Q: A tryptophan on one strand marks the site on our target, a phage head-tail adapter protein from Alphaproteobacteria. The binder is a nanobody, numbered sequentially rather than by an antibody scheme.

Target: MGFGQHLTAMVAEVDDHLGDPALWTGVAGEVRVHPAEEDAIARYGDASHILTARAVEIHQRWIAEPEEGQQIQLLDDVTGAVRETLKIVGDPRRNEDGWWLCAVVPVGG

Starting binder: EVQLLESGGGEVQPGGSLRLSCAASGFTFSAYALHWYRQAPGKQREWVSTIWTNGITFYAESVKGRFTISRDNAKNTLYLQMSSLRAEDTAVYYCARGDKRNGGGYVWGQGTLVTVKP

Structure prediction before any mutation:
Amino acid sequence: MGFGQHLTAMVAEVDDHLGDPALWTGVAGEVRVHPAEEDAIARYGDASHILTARAVEIHQRWIAEPEEGQQIQLLDDVTGAVRETLKIVGDPRRNEDGWWLCAVVPVGG
Amino acid sequence: EVQLLESGGGEVQPGGSLRLSCAASGFTFSAYALHWYRQAPGKQREWVSTIWTNGITFYAESVKGRFTISRDNAKNTLYLQMSSLRAEDTAVYYCARGDKRNGGGYVWGQGTLVTVKP
Repeated sequence: MGFGQHLTAMVAEVDDHLGDPALWTGVAGEVRVHPAEEDAIARYGDASHILTARAVEIHQRWIAEPEEGQQIQLLDDVTGAVRETLKIVGDPRRNEDGWWLCAVVPVGG
Repeated sequence: EVQLLESGGGEVQPGGSLRLSCAASGFTFSAYALHWYRQAPGKQREWVSTIWTNGITFYAESVKGRFTISRDNAKNTLYLQMSSLRAEDTAVYYCARGDKRNGGGYVWGQGTLVTVKP
């Protein structure tokens, strides 16, 4: 394992413990997403179109290129039941550390 | 206790069809995404298809256009309609539900064998 692969493995370990389990359009298995906080937007350069929206973050190791219109089912961390379905609105923004910021809205209902 | 019980497997000629069923109990069926996986002899278990709680479906590239996943929430049953079967579809088929106990993973059924004669 090279140095860069070692750092990627460390990010994966933290992400698996801190992220929320979710399902993503077209992806087998579970991914880990993080609710985006207001201060997270600064890490993505000009992401002003996301400032007034609910957002999630996901590392590119799960989703190489998130796209508008894709859906996400958030899972309960204890039971695994689906607790909410979200849809990506607008263009996701990637930072230099490989994280994507995705504006989302609830769907269904 | 959460239980998943597959049925409907058997022997079939190439080009034939089978419908697999997975009877579920011990949990609120309608609240979970559900999956089919399969495992050929000597190979790792591979994902086949997923159906979400809102009915959106996804398929592995190898089965698109030939397999159809569906669910009947009133009967707590997941289905896999298989058509245009090929020799490479021979495998034990498992239904699965997400499981967060003991660090994650899935709850699996016992599997049902599908054999497509060469």

How should I read the outcomes?

A: Structures and binding effects alike are computed, so treat them as plausible guesses rather than measurements. Each step modifies the best design so far, the baseline, and is compared with it.

Q: What happens with W52F, F58D and K100F together?

A: They are predicted to be tolerated, ranking about level, so the baseline stays. In CDR2, F52 keeps the target's L23, T25 and Q73 but loses W24, Q71 and I72, while D58 hydrogen-bonds to its G26 backbone. In CDR3, F100 trades a salt bridge with target E30 for broader packing that includes L75 and D76. Gains and losses may cancel.

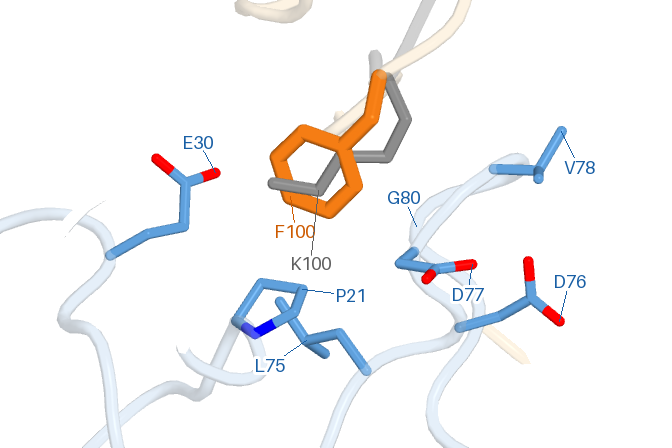
K100F beside target P21, E30 and L75 to V78, with the old side chain gray, the new one orange and target residues blue. Each close-up shows one of several predicted models, with close polar atoms joined by dashes; the text goes by what most predictions agree on, which may be fewer bonds.

Q: And F58N alone?

A: It ranks higher and becomes the baseline. F58 rests against target T25 and G26, whereas N58 hydrogen-bonds to the backbone of W24, G26 and V27. An amide both donates and accepts hydrogen bonds, which probably suits this exposed backbone. Binder I56 also gains contact with target Q71.

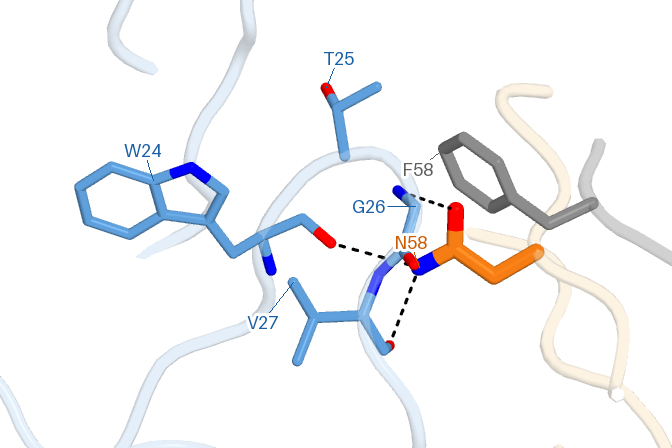
F58N with target W24 to V27.

Q: What about W52V?

A: It is predicted to be severely damaging. W52 spans two target strands, L23 to T25 and Q71 to Q73, and with valine the binder has no reliable placement. A small branched side chain probably cannot cover that surface.

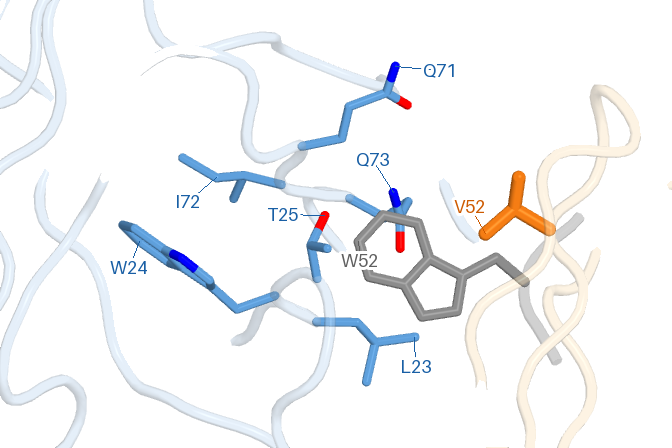
W52V with target L23 to T25 and Q71 to Q73.

Q: How do A31Q, W52Q and K100M fare?

A: They rank far lower, with no trustworthy pose. The swaps remove the broad ring at 52 and the charge that pairs with target E30, and alter CDR1's A31, whose backbone bonds to target V82. Their separate effects are unresolved.

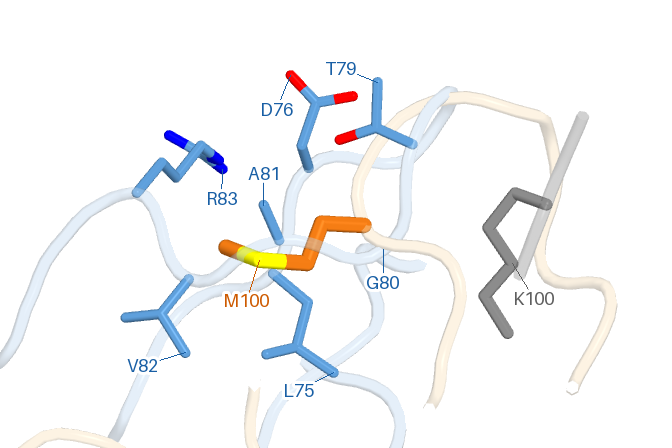
K100M, overlaid on the earlier pose, with target L75, D76 and T79 to R83.

Q: What does N54S do?

A: It is expected to reduce affinity sharply. N54, in CDR2, hydrogen-bonds to target Q71. Serine may be too short to reach, though the variant's placement is too uncertain to confirm that.

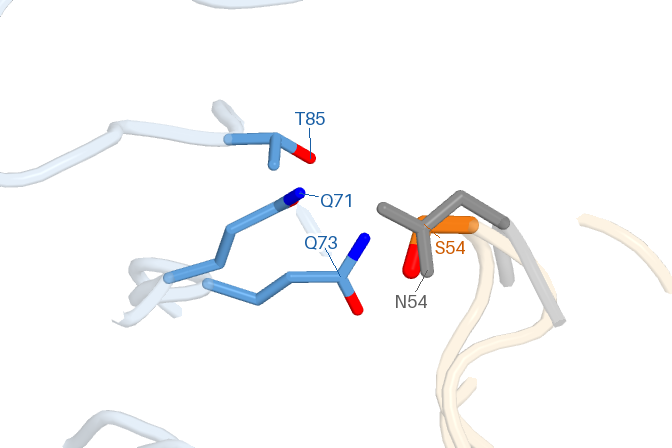
N54S, overlaid on the earlier pose, with target Q71, Q73 and T85.

Q: And G103P, in CDR3?

A: It is predicted to be advantageous and joins F58N in the baseline. Neither glycine nor proline steadily touches the target here, but binder R97 gains a hydrogen bond to the target's T79 backbone, and the K100 backbone gains one to target V78. Proline restricts backbone motion, so it may hold the loop in a helpful shape.

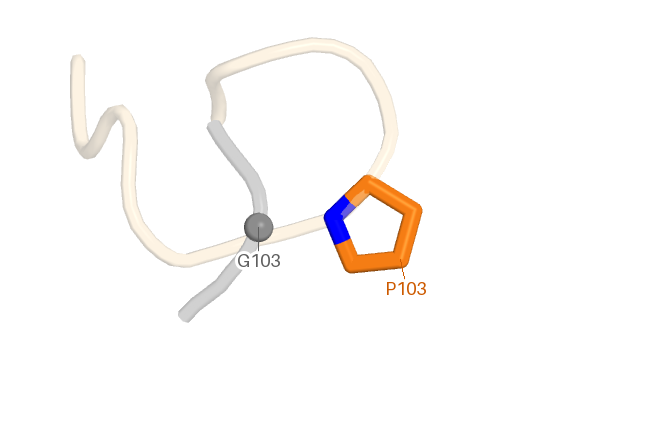
G103P, with the old binder overlaid on the new pose and no target residue near enough to draw.

Q: Suppose a step combines W52V, N54P and I56V?

A: That variant is predicted to bind much more weakly and cannot be placed with confidence. All three original CDR2 residues contact target Q71. W52V is already very damaging alone, so this says little about the other swaps.

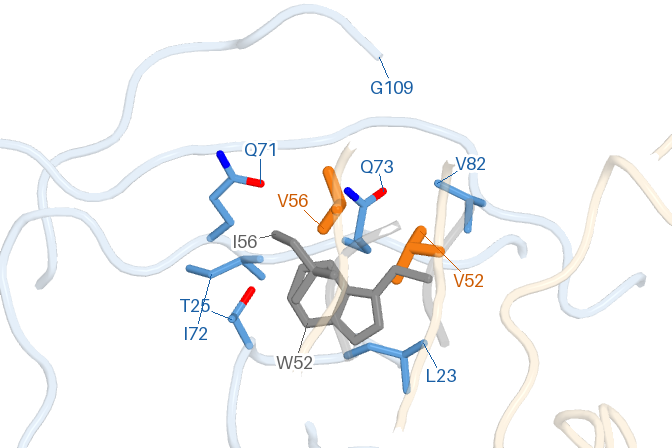
W52V and I56V with target L23, T25 and Q71 to Q73.

Q: How does N58D compare?

A: It ranks lower. D58 keeps the hydrogen bond to target G26 but loses those to W24 and V27. Aspartate has nearly the same shape as asparagine, but its charged side chain cannot donate hydrogen bonds, a likely reason for the loss.

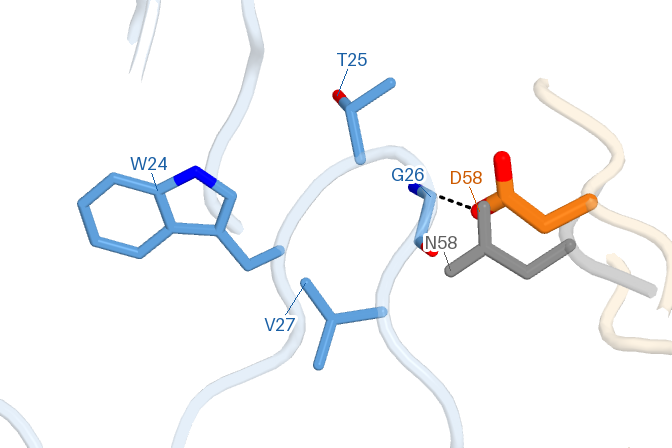
N58D with target W24 to V27.

Q: What about G98V?

A: It is predicted to weaken binding. G98, in CDR3, only grazes target E30, T79 and G80. Valine settles against G80, but binder N58 loses its bond to target W24, and K100 loses contact with target P21 and D77. The branched side chain may nudge the binder out of position.

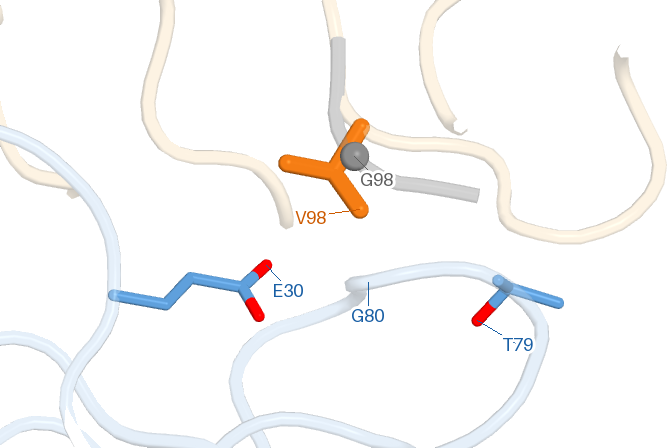
G98V with target E30, T79 and G80.

Q: And A31L, W52Y and R97K?

A: Together they are predicted to be highly damaging, leaving no dependable pose. Tyrosine is smaller than tryptophan, lysine may not reproduce R97's bond to target T79, and leucine adds bulk near target V82. Any of these could contribute.

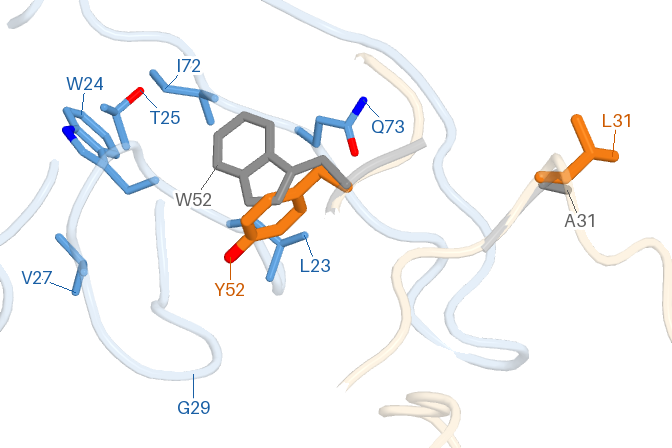
W52Y and A31L, overlaid on the earlier pose, with target L23 to T25, I72 and Q73.

Q: What follows from Y32S?

A: Affinity is expected to fall steeply. In CDR1, Y32 lies against target G80 and A81, and with serine no convincing complex emerges. The ring probably supplies a flat surface for those small loop residues.

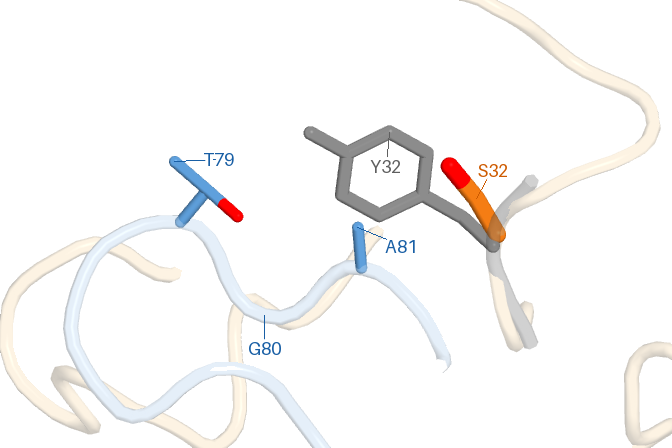
Y32S, overlaid on the earlier pose, with target T79 to A81.

Q: How about A33L, R101A and Y106F?

A: They rank far lower, and the pose is uncertain. In the baseline, CDR1's A33 just brushes target L23 and V82, while in CDR3, R101 leans on target V78 and Y106 skims E30. Crowding at 33 or lost packing at 101 is plausible, but neither is isolated.

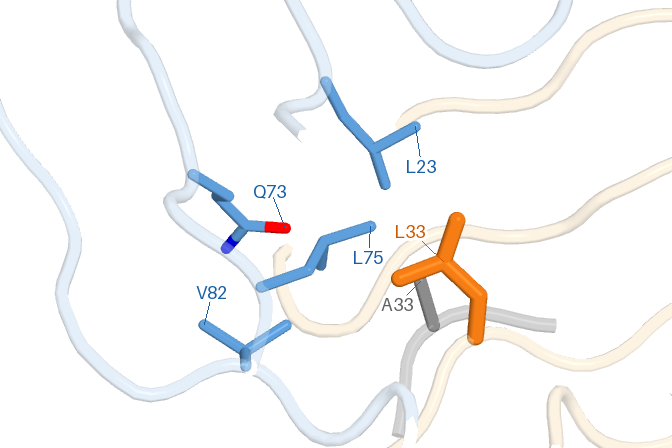
A33L with target L23, Q73, L75 and V82.

Q: And Y32F, W52L and R97G?

A: This step is predicted to weaken binding greatly, with no reliable arrangement of the chains. It removes the hydroxyl at 32, the aromatic ring at 52 and the side chain that bonds to target T79, so the blame cannot be divided.

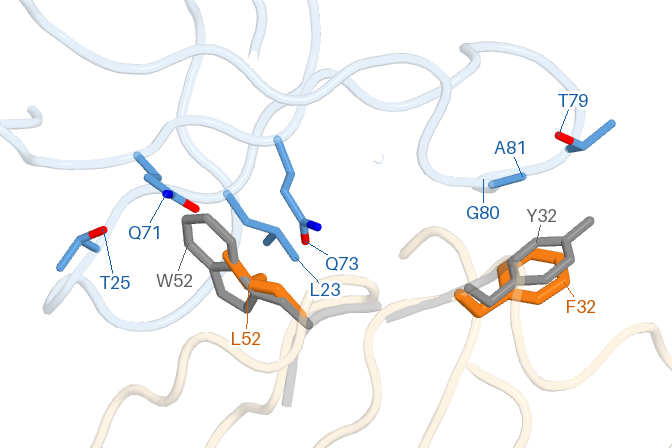
W52L and Y32F with target L23, T25, Q71, Q73 and T79 to A81.

Q: What do G98A, K100H and N102R do?

A: They are expected to enhance affinity, and all three enter the baseline. A98 meets target G80. H100 gives up lysine's salt bridge but hydrogen-bonds to target E30 and the backbone of D76 and D77. It keeps contact with P21 and V78 and adds L75. Lysine's positive charge near target R32 is also gone. A polar ring seems to suit this mix of acidic and nonpolar residues, although the gain belongs to the swaps jointly. Binder position 102 makes no steady contact before or after.

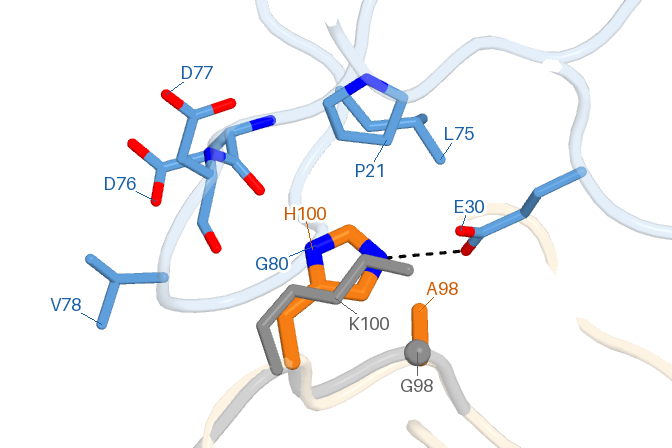
K100H and G98A with target P21, E30, L75 to V78 and G80.

Q: What about N58D, H100F and R102V?

A: The variant is predicted to bind far more weakly, without a credible pose. N58D already ranks lower alone, and phenylalanine cannot form histidine's side-chain hydrogen bonds. Yet D58 and F100 are tolerated in the first step, against a different baseline, so the contacts may not explain the whole drop.

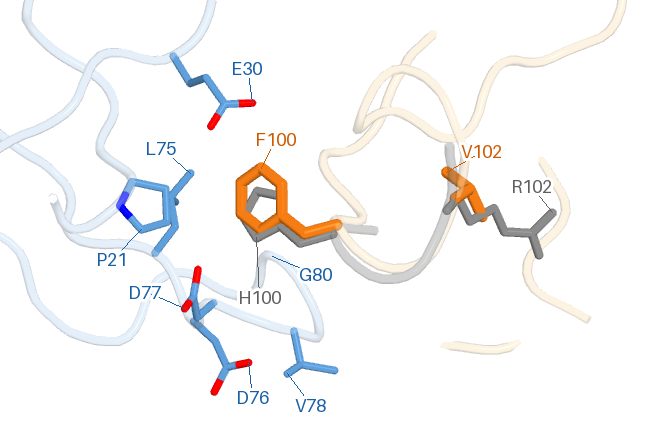
H100F and R102V with target P21, E30, L75 to V78 and G80.

Q: And A33V, N54S and Y106R?

A: They rank much lower, and the binder's position is unresolved. N54S could suffice, given its effect alone. The added bulk at 33, near target L23 and V82, and the new charge at 106, near target G29 and E30, cannot be judged separately.

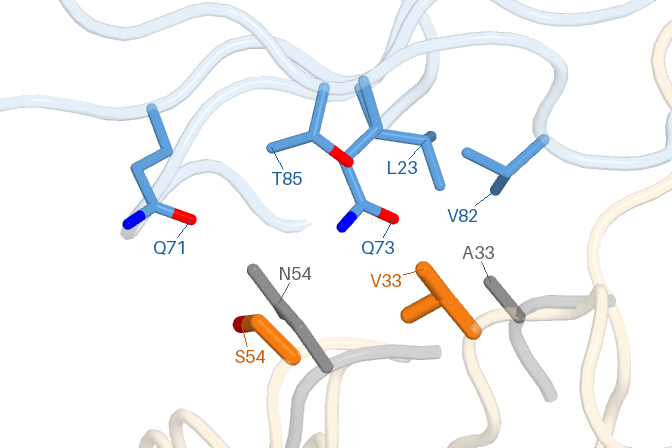
N54S and A33V with target L23, Q71, Q73, V82 and T85.

Q: Which design ranks highest overall?

A: The one carrying F58N, G98A, K100H, N102R and G103P. It is predicted to bind far more tightly than the start, with a confidently modelled interface.

Final binder: EVQLLESGGGEVQPGGSLRLSCAASGFTFSAYALHWYRQAPGKQREWVSTIWTNGITNYAESVKGRFTISRDNAKNTLYLQMSSLRAEDTAVYYCARADHRRPGGYVWGQGTLVTVKP

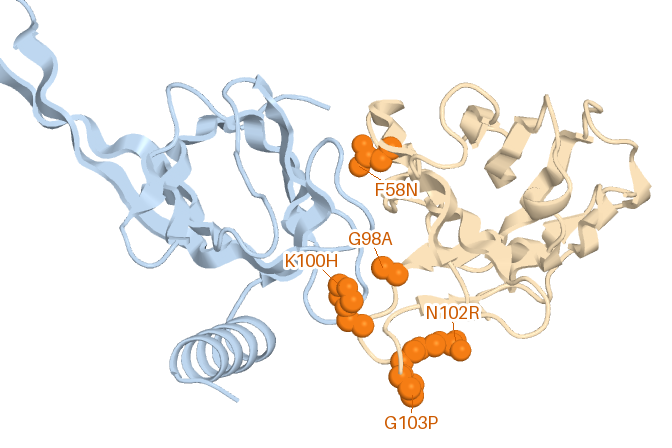
The whole final complex, with the target pale blue, the binder pale orange and side chains that differ from the start as orange spheres.

Q: What does this target want from a binder?

A: In CDR2, the predictions favor a broad aromatic at 52 across the target's L23 and Q73 strands. Tryptophan is the best-supported choice, with phenylalanine tolerated in one combination. Around it they favor neutral hydrogen-bonding groups: T53 for target Q73, N54 for Q71, and N58 for the backbone of W24, G26 and V27.

Along the target loop from D76 to V82, they favor the binder's Y32 ring, backbone bonds from A31 and R101, and R97 reaching target T79. The preferred CDR3 also has a small residue at 98, histidine at 100 beside target E30, and proline at 103, outside the contact surface.

They disfavor valine at 52 or 98, serine at 32 or 54, and aspartate in place of N58. Larger residues at 31 and 33 appear only in damaging combinations, so they call for caution but are not ruled out.